# Design review: a nanobody against a Chara braunii stress-response A/B barrel protein

The target is the stress-response A/B barrel domain-containing protein from Chara braunii; the sequence shown may be one domain of it.

Target sequence: MLRHVALLEMKDGTPDSAVAGILTELESLKRTLPAEVKLVNYTFGQDAGLVPSGNAHVAVVADFEDEDGYRAYQSNAEHQAIIKNFIIPHLRKLTTSQFIIKA

Starting nanobody, numbered sequentially along the chain: EVQLVESGGGLVQAGGSLRLSCAASGFTVSDNIMTWYRQAPGKEREWVAAILSNGNTYYADSVKGRFTISRDNSKNTVYLQMNSLKPEDTAVYYCNVNIRLPGEPSKDYWGQGTQVTVSS

Co-folded model of the target and the binder:
């Protein structure tokens, strides 16, 4: 199983509505991703505010059965549209990692 | 000091090509999201293409398939290859980065822009 993690740091001054919009679009994507993505788990949320500063604003965790599922996710047109229209305009920094989870 | 200097603009006939360059200093291009914007007279500035720190690229629908954003990390420079140019691509093109300097809120930095004019 392959776990993909994405941490989004938004530009200062990004309105709360923009962050809420990203989460809403990811909820829709969760329901519409096709079977070829082989999605096992898909979890995301806004930072909980437990530390004073330095955390990313949005975290996304996606688990796939294999690397082919991850590549299908990366190329998925609806996912790409969300990145382009809702994320990129507000994004300051993206940090990602993909690692193997033994089942 | 953060600086962005665009070059490579000019006059070109429809269907032609241009390559824009954005030389960056005061920060590392590969650690940041680099974006090309454009602004036609009387219109709002619009984003055109972005390259993320991980190398993934994204394009506005109006330029997808015709424009390519890339970078050369050894030269700390970002490029915009513009092919199949149309008169509606006529604009001032700007390179952009959003950076948080120590002790400051993050903000957008812009170059002075380079004019692209596409004649019919």
């Amino acid at each position: 199983m392959l776990r993909h993690v994405a941490l989004l740091e938004m530009k200062d001054g990004t309105p709360d509505s923009a962050v809420a919009g990203i989460l809403t679009e990811l909820e829709s994507l969760k329901r519409t991703l096709p079977a070829e993505v082989k999605l096992v788990n898909y979890t995301f949320g806004q930072d909980a505010g437990l530390v004073p500063s330095g955390n990313a604003h949005v975290a996304v965790v996606a688990d796939f059965e294999d690397e082919d599922g991850y590549r299908a996710y990366q190329s998925n047109a609806e996912h790409q549209a969300i990145i382009k229209n809702f994320i990129i305009p507000h994004l300051r920094k993206l940090t990602t990692s993909q690692f193997i989870i033994k089942a | 000091e953060v600086q962005l200097v665009e070059s490579g603009g000019g006059l070109v006939q429809a269907g032609g090509s241009l390559r824009l360059s954005c030389a960056a200093s005061g920060f590392t291009v590969s650690d940041n999201i680099m974006t090309w914007y454009r602004q036609a007279p009387g219109k709002e500035r619009e984003w055109v293409a972005a390259i993320l720190s991980n190398g993934n690229t994204y394009y506005a629908d109006s330029v997808k398939g015709r424009f390519t954003i890339s970078r050369d990390n050894s030269k700390n420079t970002v490029y915009l290859q513009m092919n199949s140019l149309k008169p509606e691509d006529t604009a001032v093109y700007y390179c952009n980065v959003n950076i948080r300097l120590p002790g400051e809120p993050s903000k957008d930095y812009w170059g002075q822009g380079t004019q692209v004019t596409v004649s019919s």

Every structure and every binding outcome described here was computed, and none has been measured.

## 1. Candidate I99M

The substitution I99M, in CDR3 of the starting design, reduces predicted binding, so the starting design remains the parent. In the parent, I99 only grazes the target's R92. The methionine that replaces it makes no lasting contact with the target, and the neighbouring binder residue R100 loses its modelled salt bridge to the target's E9. Both side chains are nonpolar, so polarity is not the issue. The lost contacts agree with the direction of the result, but they are too minor to establish its cause.

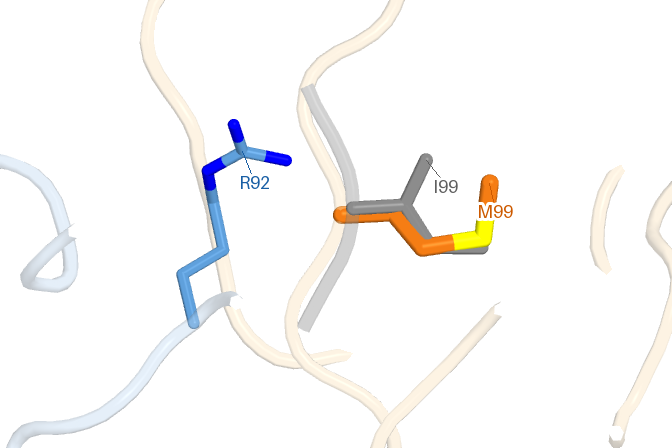
Close-up of I99M beside the target's R92, with the old side chain in gray, the new one in orange and the target residue in blue. Throughout, dashed lines are the polar contacts of just the one model drawn; the text goes by what most predictions agree on, which may be fewer bonds.

## 2. Candidate S106P

S106P, also in CDR3, is strongly disfavored by the calculation and is not carried forward. In the parent, S106 is closely engaged with the target's D12: its backbone hydrogen-bonds to D12, its side chain hydrogen-bonds to the backbone of D12, and the two residues are in close contact. With proline, the model does not settle on a placement that can be trusted, so no replacement contacts can be read. A likely reason is that proline has no hydroxyl group with which to keep the side-chain hydrogen bond.

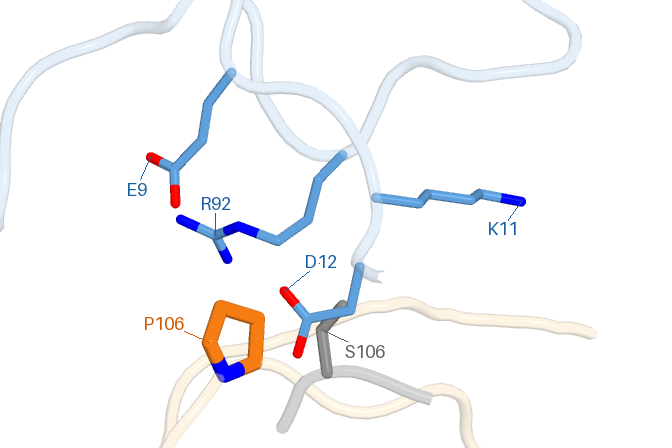
Close-up of S106P, with the target's E9, K11, D12 and R92.

## 3. Candidate S106Y

At the same CDR3 position, S106Y underperforms the parent by a wide margin in silico, and serine stays. The interaction at stake is again the hydrogen bonding and close contact between S106 and the target's D12. Tyrosine does carry a hydroxyl, but at the end of a large aromatic side chain, and the model gives no reliable position for it. The inference here is one of size: a side chain this much bulkier than serine probably cannot be accommodated so close to D12.

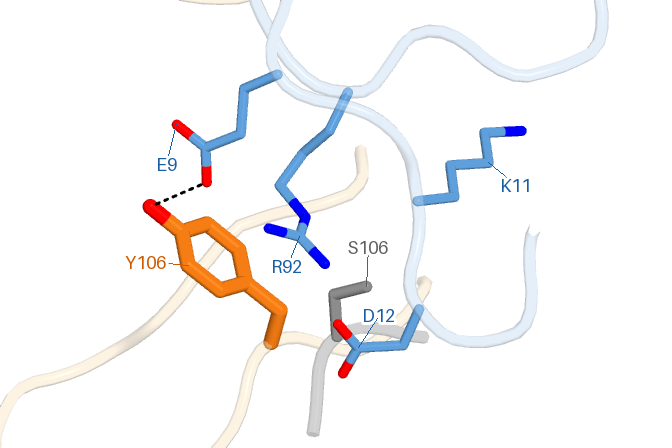
Close-up of S106Y, with the target's E9, K11, D12 and R92.

## 4. Candidate Y59E

Y59E, in CDR2, improves predicted binding. It is carried forward, and the parent now has E59. The contacts themselves hardly change: Y59 lightly touches the target's K84, and so does E59. No salt bridge is modelled between E59 and K84, so the contacts alone do not explain the gain. What does change is charge. Glutamate brings a negative charge into the neighbourhood of a positive lysine, and a general electrostatic attraction is a plausible, though unproven, reason.

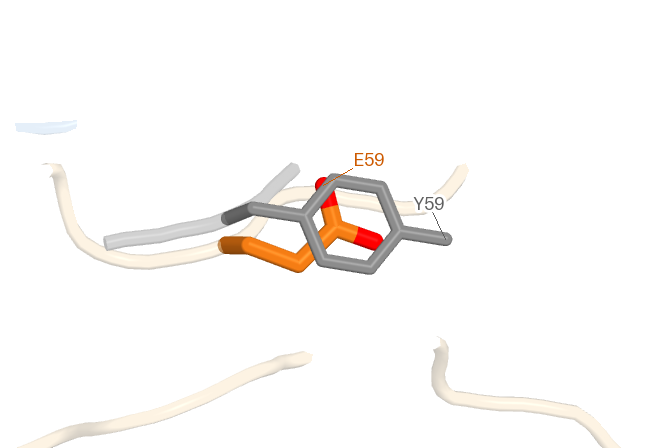
Close-up of Y59E, where no target residue lies close enough to be drawn.

## 5. Candidate N98R

Tested on the E59 parent, the CDR3 substitution N98R sharply reduces predicted binding and is dropped. N98 rests against K11 and R92 of the target, both of them positively charged. Asparagine is polar but neutral, so it can sit between them without a charge penalty. Arginine adds another positive charge at that spot, and the model finds no dependable arrangement for it. Repulsion between like charges is the simplest inference, perhaps made worse by arginine's greater length.

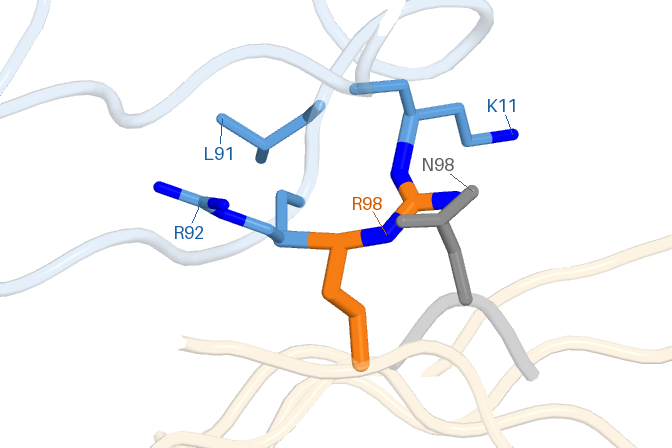
Close-up of N98R, with the target's K11, L91 and R92.

## 6. Candidate S106P on the E59 parent

S106P is tested again now that E59 is in place, and the calculation still disfavors it heavily. The parent is unchanged. S106 holds the same modelled hydrogen bonds and close contact with the target's D12 as it did in the starting design, and proline again has no placement worth reading in detail. The CDR2 change at position 59 therefore does not make proline tolerable here. The earlier inference still fits: proline cannot supply the polar side-chain interaction that serine makes.

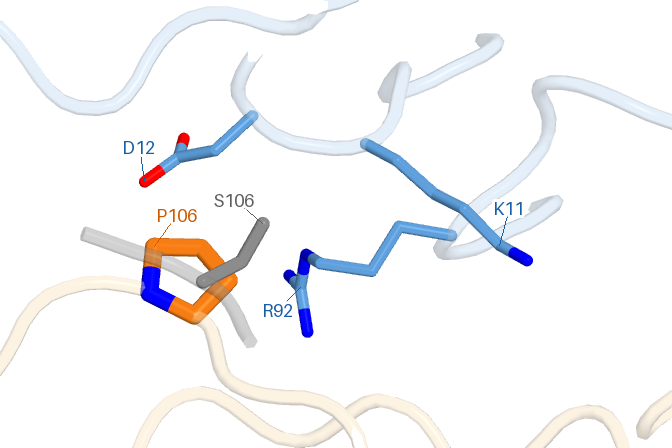
Close-up of S106P on the E59 parent, with the target's K11, D12 and R92.

## 7. Candidate S106T

S106T is far behind the parent in predicted binding, so serine is kept. This is the closest relative of serine among the residues seen so far at this position, and its contacts look good on paper. T106 keeps the backbone hydrogen bond to the target's D12 and the side-chain hydrogen bond to the backbone of D12. It also gains a further hydrogen bond to D12 and a contact with R92. The listed contacts therefore do not explain the loss. Threonine differs from serine by one extra methyl group, so crowding is a possible cause, but only a tentative one.

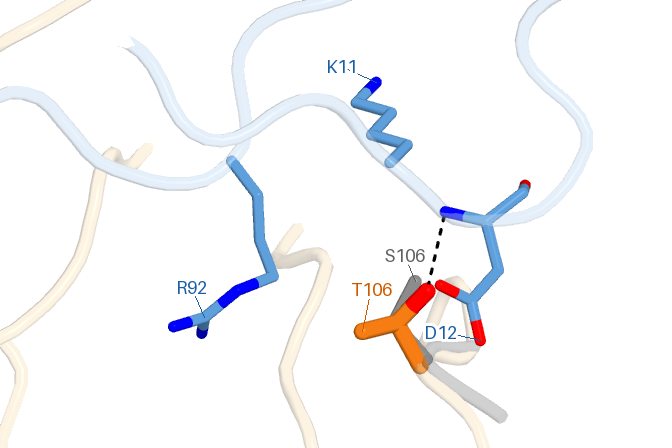
Close-up of S106T, with the target's K11, D12 and R92.

## 8. Candidate I33F

In CDR1, I33F leaves predicted binding reduced, and I33 stays in the parent. The isoleucine nestles against the target's L91 and R92. Phenylalanine keeps the contact with L91 and picks up I88, but loses R92. Both side chains are nonpolar, so the change is mainly one of size and shape. The larger aromatic ring appears to shift the contact rather than extend it, which may be why the trade does not pay.

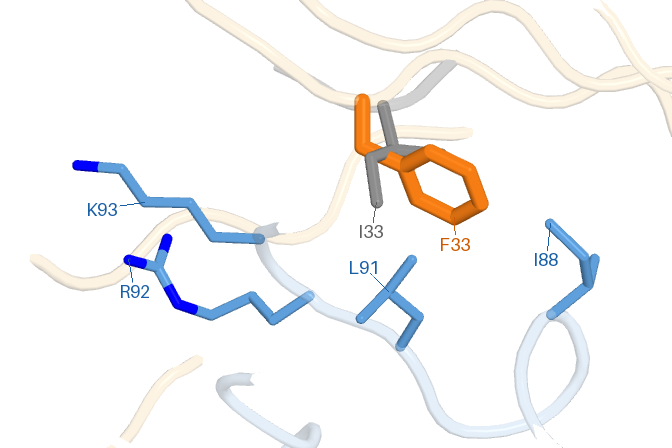
Close-up of I33F, with the target's I88, L91, R92 and K93.

## 9. Candidate I33R

I33R, at the same CDR1 position, is much worse than the parent in silico and is not kept. Some contacts are in fact gained. R33 stays against the target's L91 and its side chain hydrogen-bonds to the L91 backbone. Elsewhere in the binder, L52 now touches L91, and the side chain of S53 hydrogen-bonds to the backbone of L94. Against this, the binder's W47 loses its contact with I88, and R33 lies close to K11, which has the same charge. That unfavorable pairing, in place of a neutral nonpolar contact, is the likeliest reason for the drop.

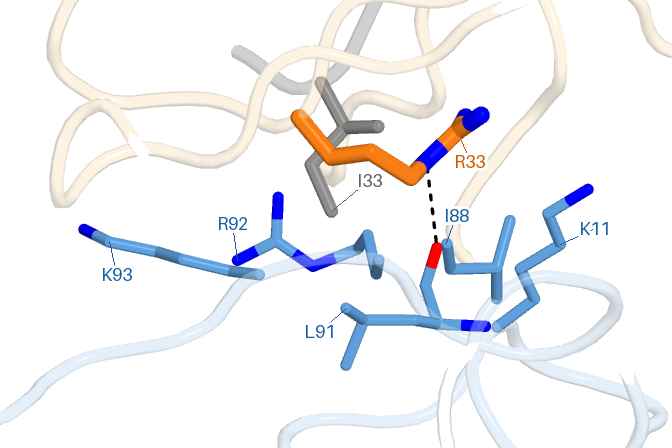
Close-up of I33R, with the target's K11, I88, L91, R92 and K93.

## 10. Candidate S106M

S106M, back in CDR3, is another substitution that the calculation strongly disfavors, and the parent keeps its serine. S106 interacts with the target's D12 through both its backbone and its side chain. Methionine is longer, nonpolar and unable to make the side-chain hydrogen bond, and its modelled position is too uncertain to interpret. The plausible reading is a mismatch of polarity and size: a greasy, extended side chain has little to offer a charged aspartate.

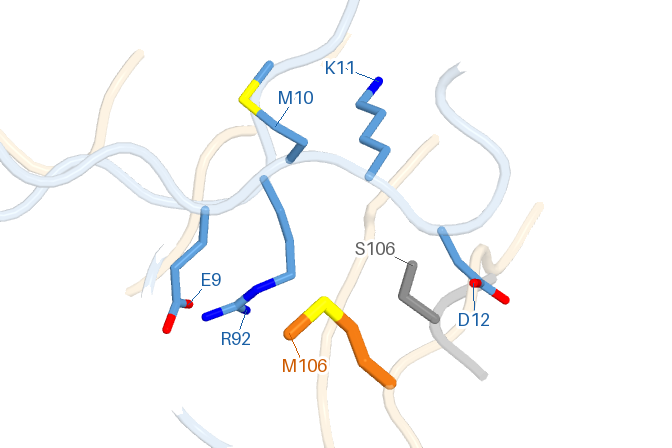
Close-up of S106M, with the target's E9, M10, K11, D12 and R92.

## 11. Candidate Y58L

Y58L, in CDR2, causes a large fall in predicted binding, so tyrosine remains. The contacts give no warning of this. Y58 lies against I83, K84 and I88 of the target, while L58 touches all of these and Q80 as well. A longer list of neighbours does not help here. Leucine is nonpolar like much of this patch, but it lacks the aromatic ring of tyrosine, and losing that ring is the most reasonable inference for the drop.

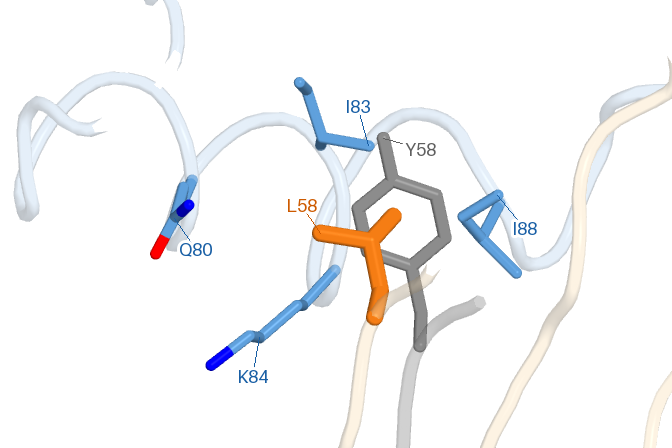
Close-up of Y58L, with the target's Q80, I83, K84 and I88.

## 12. Candidate L52F

L52F, in CDR2, outperforms the parent in silico. It is carried forward, so the parent now combines E59 with F52. In the previous parent, L52 makes only light contact with the target's I88, L91 and L94. F52 reaches the same residues but sits firmly against them, and the binder's I33 also gains a contact with K93. The chemistry is straightforward: a larger, aromatic, nonpolar side chain probably covers this nonpolar patch better than leucine does.

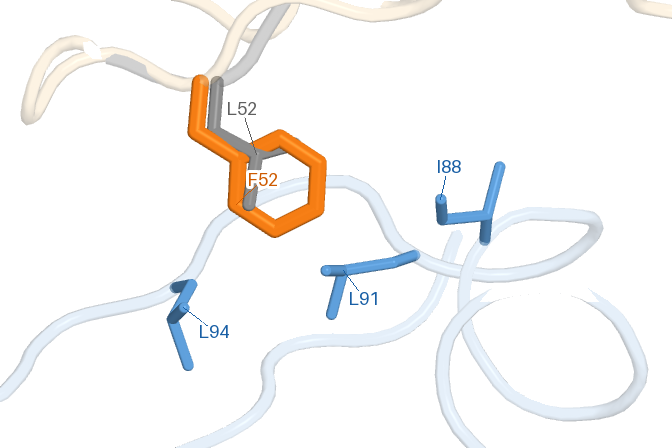
Close-up of L52F, with the target's I88, L91 and L94.

## 13. Candidate Y58L on the F52 parent

With F52 now alongside it, Y58L is tried again and once more falls far short of the parent. Tyrosine stays. In this parent Y58 contacts the target's I83 and I88, and leucine again spreads over Q80, I83, K84 and I88. The wider contact still does not bring better predicted binding. The aromatic ring at position 58 appears to matter in its own right, and the new phenylalanine at position 52 does not make up for its absence.

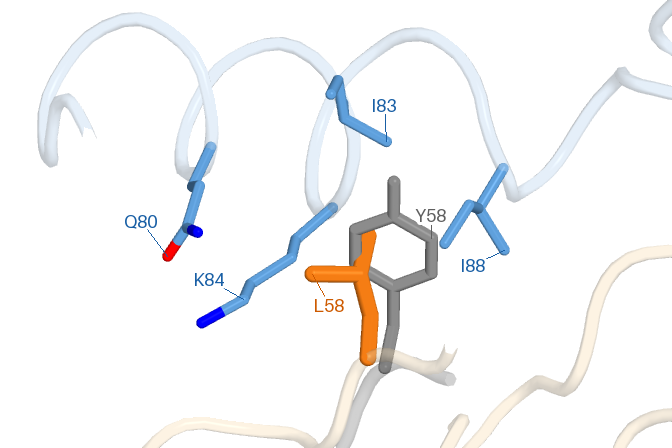
Close-up of Y58L on the F52 parent, with the target's Q80, I83, K84 and I88.

## 14. Candidate I33R on the F52 parent

I33R, repeated in CDR1 of the newer parent, is again heavily disfavored by the calculation, and isoleucine is retained. I33 now lies against L91, R92 and K93 of the target. For arginine, the model offers no placement firm enough to read contacts from. The surroundings still suggest a reason: R92 and K93 are both positively charged, so another positive side chain is likely to be repelled where a neutral isoleucine is accepted.

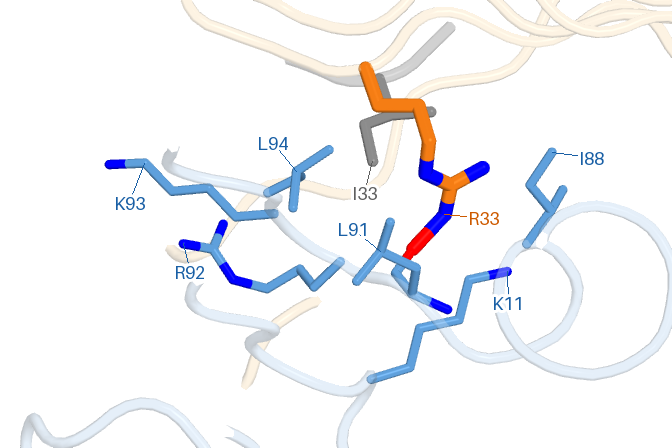
Close-up of I33R on the F52 parent, with the target's K11, I88, L91, R92, K93 and L94.

## 15. Candidate Y58W

Y58W leaves predicted binding essentially unchanged, so the parent keeps its tyrosine. Y58 contacts the target's I83 and I88, and W58 extends over Q80 and K84 too. These are the same target residues that L58 touches, yet the outcome is very different. Since tryptophan and tyrosine are both aromatic and leucine is not, the comparison supports the idea that this position needs a ring. The additional reach of tryptophan earns no clear benefit.

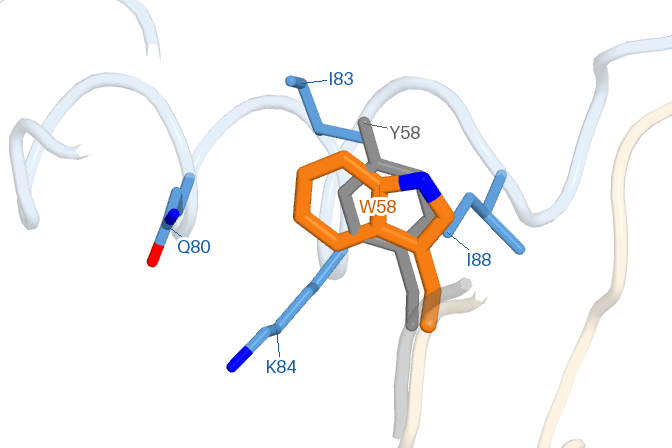
Close-up of Y58W, with the target's Q80, I83, K84 and I88.

## 16. Candidate S106K

In CDR3, S106K severely reduces predicted binding and is not adopted. A positive charge facing the negatively charged D12 of the target might look attractive, but the model finds no convincing position for K106. The serine it replaces is small and holds D12 through hydrogen bonds from its backbone and its side chain. The long lysine probably does not fit in that space, and the target's K11 and R92 nearby are also positively charged.

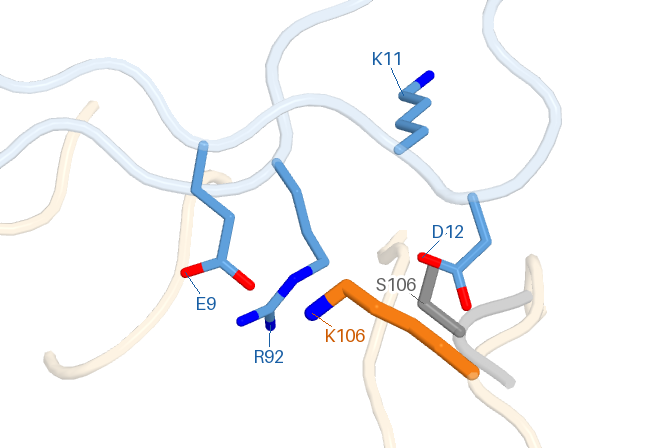
Close-up of S106K, with the variant laid onto the earlier design's pose, showing the target's E9, K11, D12 and R92.

## 17. Candidate S106P on the F52 parent

S106P, now tested with both E59 and F52 present, remains far below the parent in predicted binding. Serine stays. The S106 interactions with the target's D12 are the same as before, and proline again lacks a modelled position that can be relied on. Neither CDR2 substitution rescues it. The loss of serine's hydroxyl remains a reasonable inference, though without a trustworthy structure it cannot be checked against contacts.

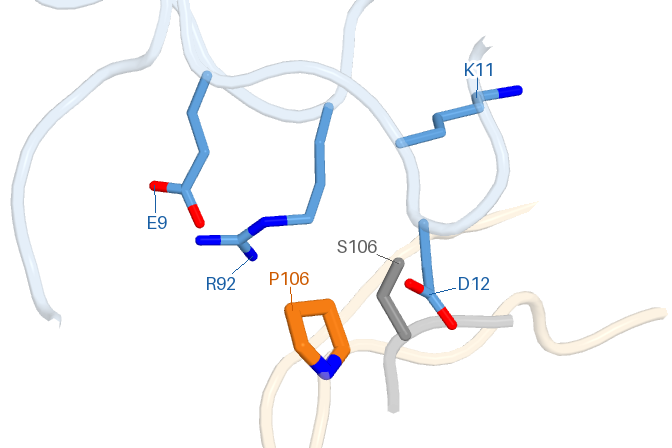
Close-up of S106P on the F52 parent, with the target's E9, K11, D12 and R92.

## 18. Candidate R100K

R100K, in CDR3, makes almost no difference to predicted binding, and the parent is left as it is. This is surprising from the contacts. R100 forms salt bridges with the target's E9 and D12 while lying close to the like-charged R92. K100 shows neither salt bridge and instead rests against R92. The contacts would suggest a loss, and they do not explain why there is none. Lysine does keep the positive charge near the acidic E9 and D12, which may be enough.

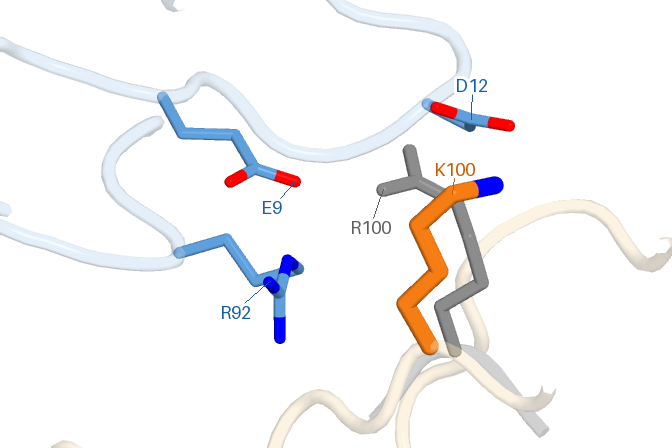
Close-up of R100K, with the target's E9, D12 and R92.

## The best design

The best design is the parent carrying Y59E and L52F. Its predicted binding is far better than that of the starting design, and its modelled interface is confident.

Final sequence: EVQLVESGGGLVQAGGSLRLSCAASGFTVSDNIMTWYRQAPGKEREWVAAIFSNGNTYEADSVKGRFTISRDNSKNTVYLQMNSLKPEDTAVYYCNVNIRLPGEPSKDYWGQGTQVTVSS

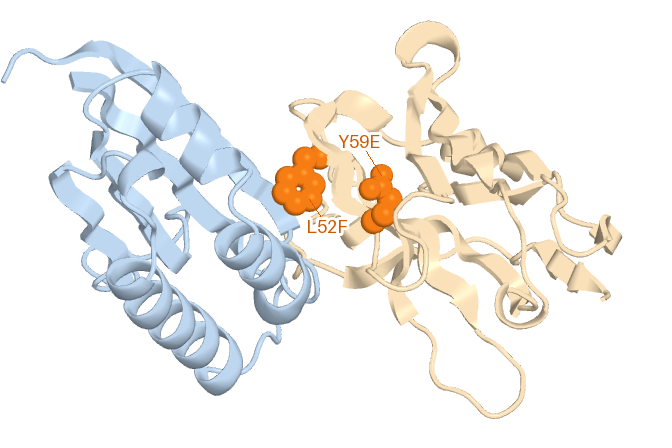
The whole final complex, with the target in pale blue, the binder in pale orange, and the side chains that differ from the start, F52 and E59, as orange spheres.

## What this target wants from a binder

The predictions favor a nonpolar, partly aromatic surface from CDR1 and CDR2 against the target's I83, I88, L91 and L94. At position 52, phenylalanine is preferred to leucine. Position 58 calls for an aromatic ring: tyrosine and tryptophan are about equal, while leucine fails in both parents despite touching more of the target. Position 33 favors isoleucine. Phenylalanine is worse there, and arginine, close to the target's positive residues, is much worse.

In CDR3, the clearest message is to keep serine at position 106. Proline, tyrosine, threonine, methionine and lysine all lose heavily, and all are larger than serine. Because threonine keeps the hydrogen bonds to D12 and still loses, preserving those bonds is not sufficient.

Charge needs to be placed with care. The target's K11, R92 and K93 make added positive charge risky at positions 33 and 98, where neutral residues are favored. Near E9 and D12, position 100 accepts either arginine or lysine. At position 59, glutamate near K84 is favored over tyrosine, although the contacts do not show why. Isoleucine is preferred to methionine at position 99, on the evidence of a single substitution.

Other modelled contacts were never varied: W47 against K84 and I88, P105 against D12, and the salt bridges from D61 to K84 and from D108 to K11. Keeping them is sensible, but their importance is untested even in the calculation.